Student: What is the target, and where does the binder sit on it?

Tutor: It is a DUF433 domain-containing protein from a Candidatus Woesearchaeota archaeon. The site is mostly helical, combining one face of a helix near the C-terminus with a patch from earlier in the chain. Nothing here has been assayed: all structures and effects on binding are computed predictions.

Student: The target sequence is: MVQIVRNSRICGGKACIEGTRIRVIDVIERYKILNESPEDIAEGFAIDIDAVFAAISYYYKHVSEIKNEIDQDKEFVKRMRKELVHAT

The starting design, a 68-residue minibinder, is: SEERRKEIKAFLRTVLRKVDDLLAKTDDPERRAFLNQAKSRLKKMIKNEGRGVSVKFLIYLKPEIENQ

Predicted complex (target, then binder):
């Protein structure tokens, strides 16, 4: 059974597919933002489709934790935009 | 594709250069701390062949960044 784990040495302590460096947020980006099918996601990461569904299930069971991870990445990019782009 | 990955890495190196330019211009400790963190993250993104959530969000900014 595929498990989602948090390991401080791997993925910076973020929720990851066990045995890989693929984070739950990496799967959720492709699934919800890019609208890729689970089958295409599994092929793209070279993982079993069970692992893709485990990550998706984890997201829906742990929404606040995963949204916090996504928000941290969004804040980084938002600050980068302020630093690199003039808004006229 | 490999061509797309090369394009992403080239863009990330452009962003890295702009971060270095900003570091040369600022004395503000908080801004310097952020820019050094950003430099480290950009290097890791390049090493990871341009994969990751932050990369994809940053790529949406490419037209704006390259028009500066």
């Amino acid at each position: 059974m595929v498990q989602i784990v948090r390991n401080s040495r791997i993925c910076g302590g973020k929720a990851c597919i066990e045995g890989t460096r693929i984070r739950v947020i990496d799967v959720i980006e492709r699934y919800k933002i890019l609208n890729e099918s689970p089958e295409d996601i599994a092929e793209g990461f070279a993982i079993d489709i069970d692992a893709v569904f485990a990550a998706i299930s984890y997201y829906y069971k742990h929404v606040s934790e995963i949204k916090n991870e996504i928000d941290q990445d969004k804040e980084f990019v938002k600050r980068m935009r302020k630093e690199l782009v003039h808004a006229t | 594709s490999e061509e797309r990955r090369k394009e992403i890495k080239a863009f990330l190196r452009t962003v890295l250069r702009k971060v270095d330019d900003l570091l040369a211009k600022t004395d503000d400790p908080e801004r310097r701390a952020f820019l050094n963190q950003a430099k480290s993250r950009l290097k890791k993104m390049i090493k990871n062949e341009g994969r990751g959530v932050s990369v994809k969000f940053l790529i949406y900014l490419k037209p704006e960044i390259e028009n500066q």

How do they fit together?

Tutor: Binder helix 2 lays Phe34 and Ala38 against target Phe76 and Met80, while helix 3 runs past target Val77, Arg81 and Leu84. The loop between these helices meets target Glu29 and Asp73. This design is our first baseline, meaning the best so far, from which each mutant is made.

Student: Is binding impaired by E30Y?

Tutor: No, it is predicted to be preserved, and the baseline stays. Binder Glu30, in helix 2, forms a salt bridge with target Arg79, whereas tyrosine finds no lasting partner. The binder shifts, bringing its Arg51 to target Phe45 and losing some packing on target Glu29 and Leu84. The gains may offset the losses.

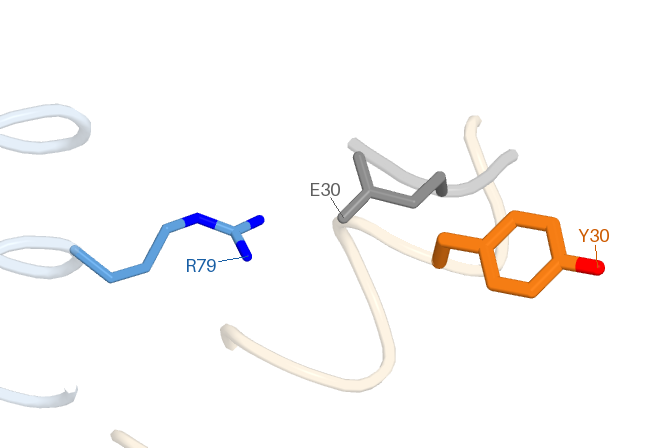
E30Y beside target Arg79, with the old side chain gray, the new one orange and target residues blue. Only one of the repeated predictions is pictured each time, with dashes for its possible hydrogen bonds; the description keeps to bonds found in a majority of the models.

Student: Would swapping the baseline for the E30N mutant improve our binder?

Tutor: No, it is modelled as a sideways move and is not kept. The neutral asparagine only grazes target Arg79, and binder Lys18 leaves target Leu84. The salt bridge seems dispensable in this design.

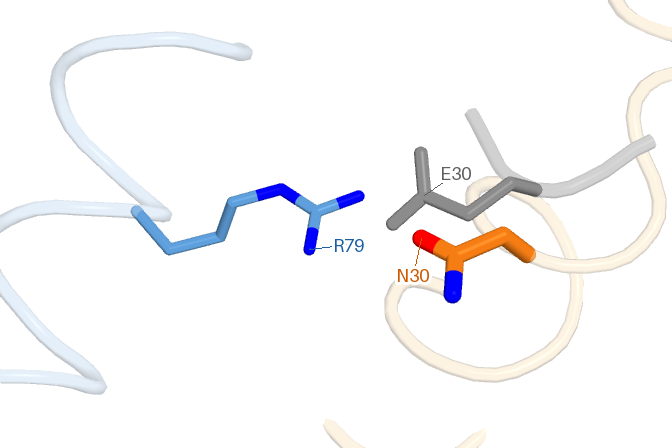
E30N with target Arg79.

Student: How does K18R alter the interaction?

Tutor: It leaves the predicted strength about the same, so Lys18 stays. This helix 1 lysine rests against target Leu84, while arginine hydrogen bonds to that residue's backbone. Elsewhere, binder Arg41 comes near target Arg23, a pairing of positive charges that could cancel any benefit.

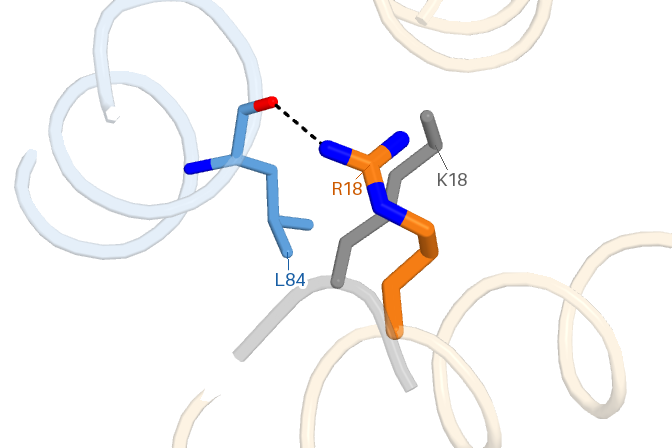
K18R with target Leu84.

Student: Would a mutant with L61F and E64Q bind better or worse than the baseline?

Tutor: Neither; it is expected to bind similarly, and both changes are dropped. In binder helix 3, Phe61 covers target Val77 and Arg81 as leucine does. Gln64 still touches target Val85 but gives up the salt bridge to Arg81. Their separate effects are unknown.

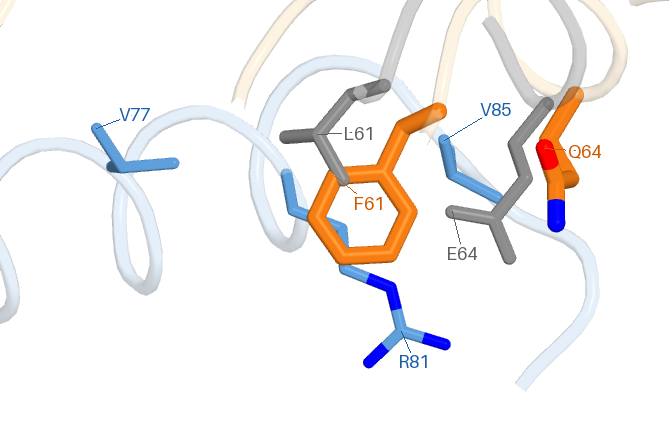
L61F and E64Q with target Val77, Arg81 and Val85.

Student: Would the binder bind better or worse after Q68K?

Tutor: Neither, the prediction is similar and the baseline holds. At the binder's C-terminal tip, glutamine and lysine both lean on target Val85, and the added charge picks up no salt bridge.

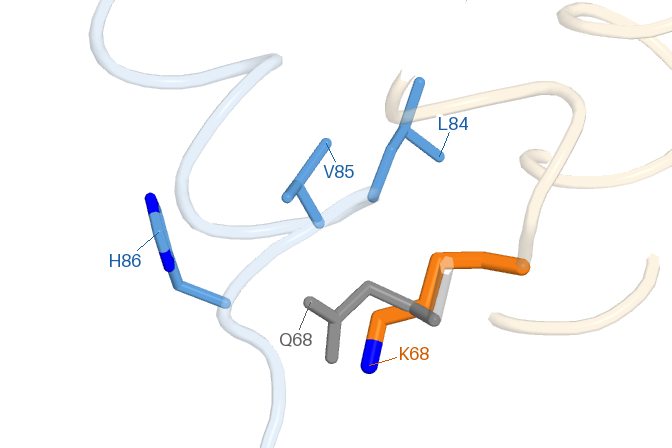
Q68K with target Leu84, Val85 and His86.

Student: Does F57P give the target a stronger partner?

Tutor: No, a computed equivalent, which is not adopted. Binder Phe57, early in helix 3, lies against target Lys74 and Val77, and the smaller proline reaches only Val77. Binder Ser54 also loses its hydrogen bond to target Asp73. The contacts don't explain why these losses cost so little.

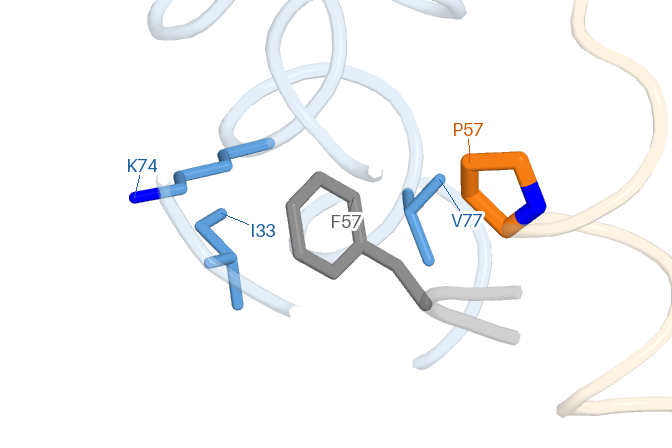
F57P with target Ile33, Lys74 and Val77.

Student: Is binding impaired by E30P together with R41N?

Tutor: No, predicted binding is preserved, and the baseline is unchanged. Binder helix 2 loses its salt bridges to target Arg79 and Asp73, and Asn41 merely brushes target Phe76. The binder repositions, however, so that its Val55 meets target Glu29 and Leu34, which may compensate.

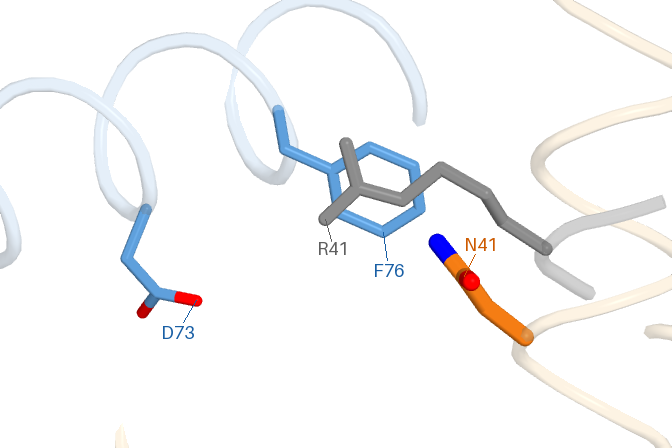
R41N with target Asp73 and Phe76.

Student: Would replacing the baseline with the V53I mutant be an improvement?

Tutor: No, the two are predicted to be level, so valine remains. In the binder's loop, either side chain nestles against target Ile25, Glu29 and Asp73. Isoleucine's extra carbon reaches no new partner.

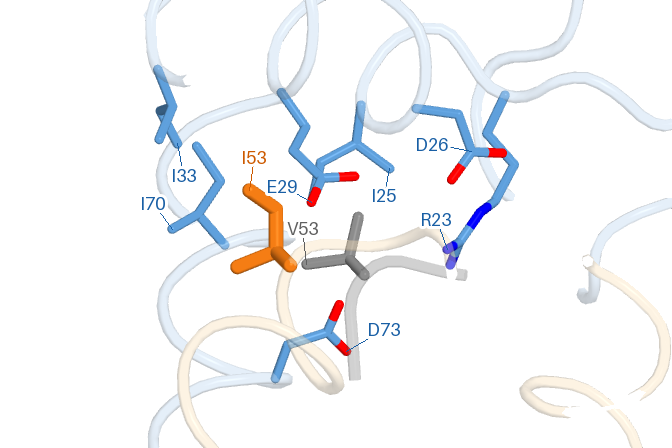
V53I with target residues including Ile25, Glu29 and Asp73.

Student: What does V53S do to the interaction?

Tutor: Its modelled strength is essentially unaltered, and serine is not carried forward. The hydroxyl lets binder Ser53 hydrogen bond to target Asp26, Glu29 and Asp73, but the nonpolar contact with target Ile25 goes. Polar groups must shed water to pair up, which may be why the new bonds bring no net gain.

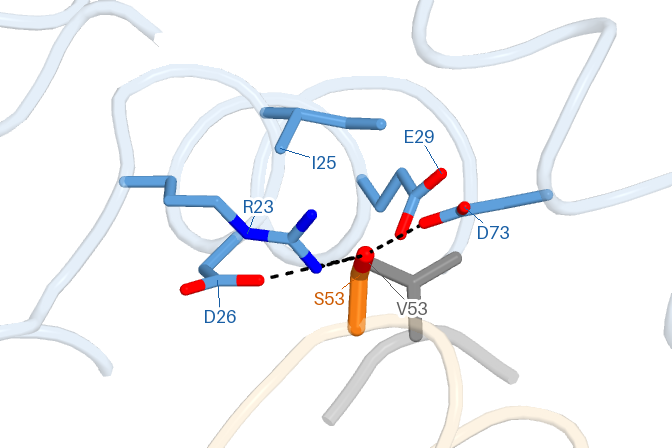
V53S with target Arg23, Ile25, Asp26, Glu29 and Asp73.

Student: Would the Q68L mutant bind better or worse than the baseline?

Tutor: About the same in the prediction, so we keep Gln68. Leucine touches target Val85 just as glutamine and lysine do. Chain ends are often mobile, which might explain the indifference to side chain chemistry here.

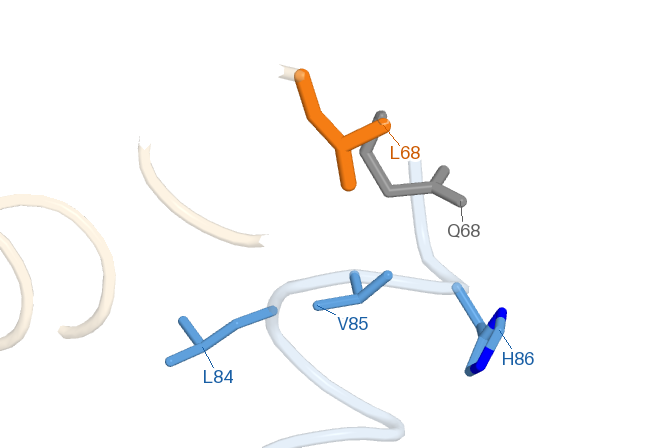
Q68L with target Leu84, Val85 and His86.

Student: Would binding be better or worse after G52N?

Tutor: Better, by the prediction, and this mutant becomes the baseline. In the binder's loop, Gly52 skims target Arg23, Asp26 and Glu29. Asparagine also makes only light contact, with target Arg21, Ile22, Arg23, Asp26 and Phe45. But the binder settles differently: its Ser54 and the backbone of its Val55 now hydrogen bond to target Glu29, replacing packing from its Val53 and Lys56. The benefit therefore seems indirect, through the placement of the loop.

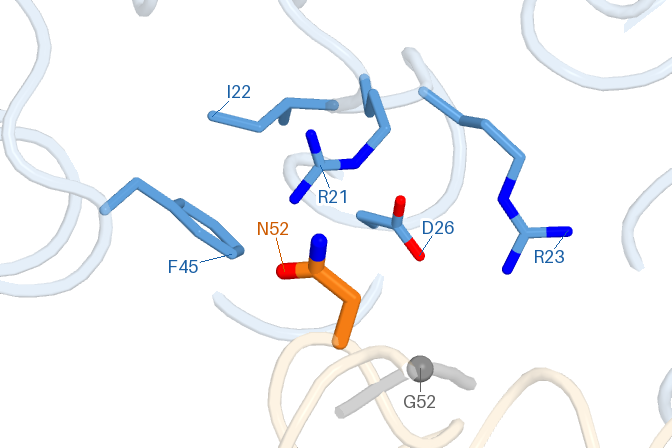
G52N with target Arg21, Ile22, Arg23, Asp26 and Phe45.

Student: Does I65V give the target a stronger partner than this baseline?

Tutor: No, a weaker one is predicted, so Ile65 stays. From binder helix 3, isoleucine spans target Leu84 and Val85, while the shorter valine reaches only Leu84. Binder Phe57 also loses target Val77, although binder Lys56 gains it. Poorer coverage of the nonpolar end of the site is a plausible cause.

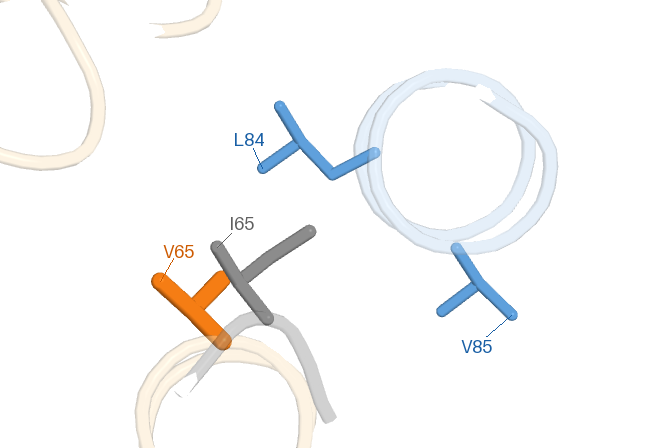
I65V with target Leu84 and Val85.

Student: Is binding impaired by F34D?

Tutor: Yes, it is predicted to be severely impaired, and the change is rejected. Binder Phe34 sits among target Phe76, Arg79, Met80 and Glu83. With aspartate there is no reliable model of the complex, so its contacts are unknown. A short acid probably cannot replace the ring against this nonpolar surface, and target Glu83 may repel it.

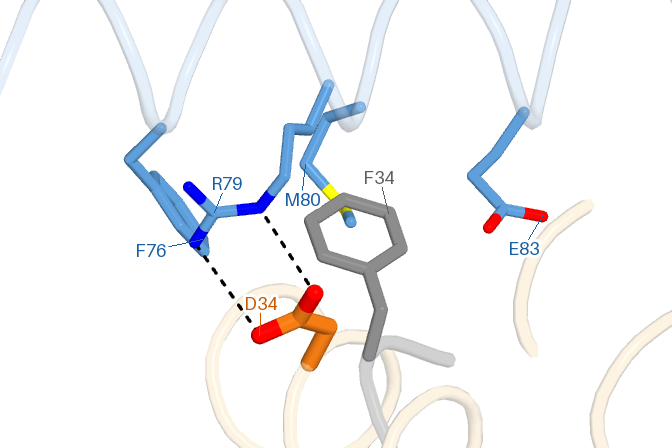
F34D with target Phe76, Arg79, Met80 and Glu83.

Student: Would trading the baseline for the E30T mutant improve the binder?

Tutor: No, that is a predicted setback, so Glu30 remains. Threonine loses the salt bridge to target Arg79, and binder Lys56 and Phe57 come away from target Lys74 and Phe76, respectively. The starting design tolerates losing that bridge, so it cannot be the whole explanation. The altered baseline or threonine's poor fit in helices may matter.

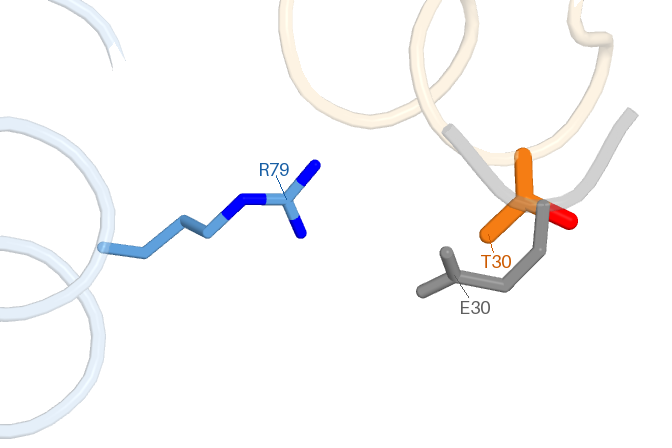
E30T with target Arg79.

Student: How does L42I affect the interaction?

Tutor: It makes no appreciable difference to computed binding, and the baseline stands. Both isomers, in binder helix 2, sit at the edge of contact with target Met80, so moving the branch probably changes little that the target encounters.

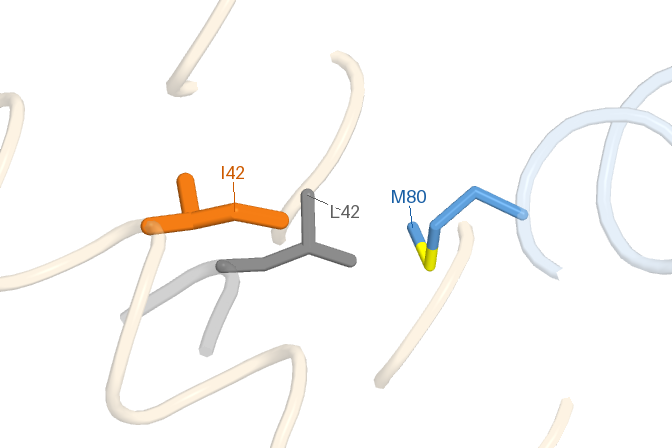
L42I with target Met80.

Student: Would the K56P mutant bind better or worse than the baseline?

Tutor: Better, the prediction says, and it joins G52N in the baseline. Binder Lys56 forms a salt bridge with target Glu29 and lies against target Lys74. Proline gives up the bridge but fits against target Glu29, Asp73, Lys74 and Val77, and the backbone of binder Val53 gains a hydrogen bond to target Arg30. Proline often suits a helix's first turn, as here in helix 3, and this spot appears to value packing over charge.

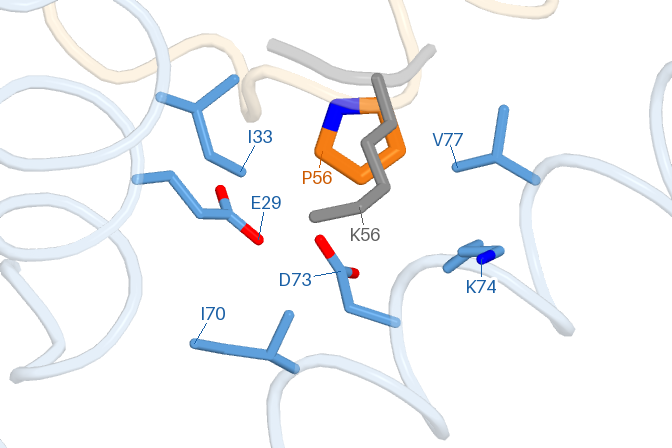
K56P with target Glu29, Ile33, Ile70, Asp73, Lys74 and Val77.

Student: Would the binder do better or worse after P56F and F57M?

Tutor: Better in predicted binding, and both enter the baseline. Binder Phe56 keeps proline's partners and extends to target Ile33 and Ile70. Binder Met57 holds target Val77 but lets go of target Met80, which binder Leu42 now touches. A large ring filling a hydrophobic recess is an appealing explanation, but the changes come together, so neither can take the credit alone.

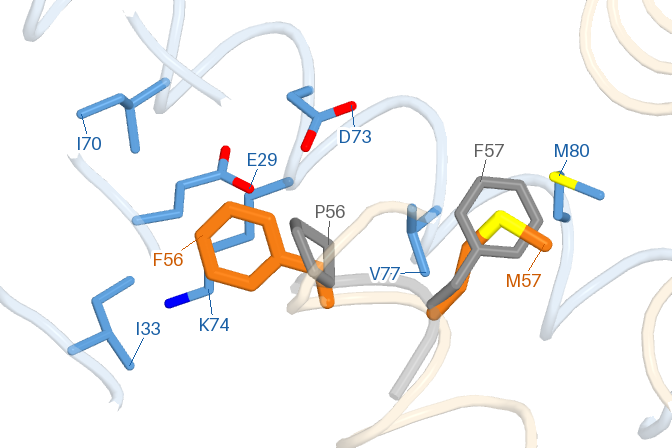
P56F and F57M with target residues including Ile33, Ile70, Val77 and Met80.

Student: Do N52L and V55E together give the target a stronger partner?

Tutor: No, a far weaker one is predicted, and neither is kept. Binder Leu52 settles on target Phe45, replacing asparagine's light contacts. Binder Glu55 retains valine's packing and adds a salt bridge to target Arg30, while binder Val53 loses its backbone hydrogen bond to that arginine. These contacts hardly explain so large a drop. A disturbed loop or an acid pressed against target Glu29 might contribute, but we cannot separate them.

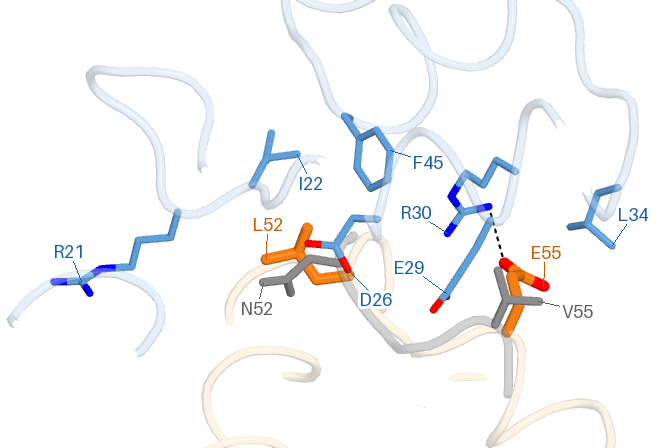
N52L and V55E with target residues including Glu29, Arg30, Leu34 and Phe45.

Student: Is binding impaired by F34V with A38L?

Tutor: Yes, it is predicted to be impaired, so the baseline stays. Binder Val34 touches only target Arg79, giving up Phe76, Met80 and Glu83. Binder Leu38 keeps alanine's contacts and adds target Leu84, but binder Glu30 loses its salt bridge, and helix 1 loses packing on target Glu83 and Leu84. Removing the ring is a likely cause, consistent with F34D, though leucine's bulk could also play a part.

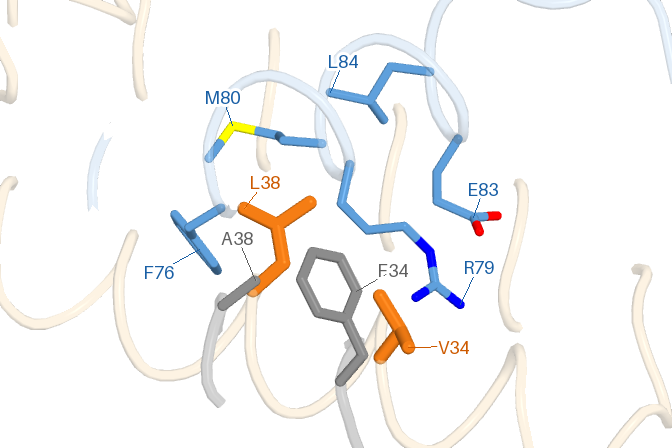
F34V and A38L with target Phe76, Arg79, Met80, Glu83 and Leu84.

Student: Which design is best overall?

Tutor: The one carrying G52N, K56F and F57M relative to the start. It is predicted to bind far better than the starting design, and its interface is modelled with confidence. Its sequence is: SEERRKEIKAFLRTVLRKVDDLLAKTDDPERRAFLNQAKSRLKKMIKNEGRNVSVFMLIYLKPEIENQ

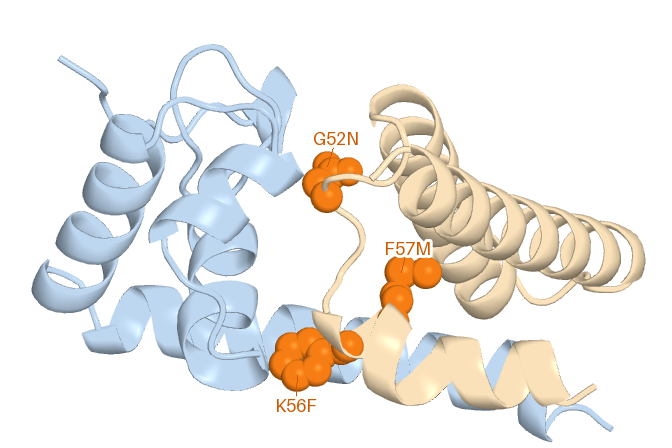
The whole final complex, with the target pale blue, the binder pale orange and side chains that differ from the start as orange spheres.

Student: So what does this target want from a binder?

Tutor: The predictions favor nonpolar coverage of its C-terminal helix. That means an aromatic ring at binder position 34, with the small Ala38 beside it, against target Phe76 and Met80. At binder position 65, they favor isoleucine's reach to target Val85.

Around the binder's loop, they favor Asn52 and Val55, with hydrogen bonds from Ser54 to target Asp73 and from the Val53 backbone to target Arg30. Binder position 56 does better with a nonpolar side chain than with lysine. The best combination tried is Phe56, reaching target Ile33 and Ile70, together with Met57.

The changes to avoid in the binder are an acid at 34, Val34 paired with Leu38, valine at 65, threonine at 30, and Leu52 paired with Glu55. Binder positions 18, 42, 53 and 68 accept the alternatives tried without gain. An extra hydrogen bond or salt bridge does not by itself promise stronger predicted binding, and hydrophobic fit and loop placement appear to count for more.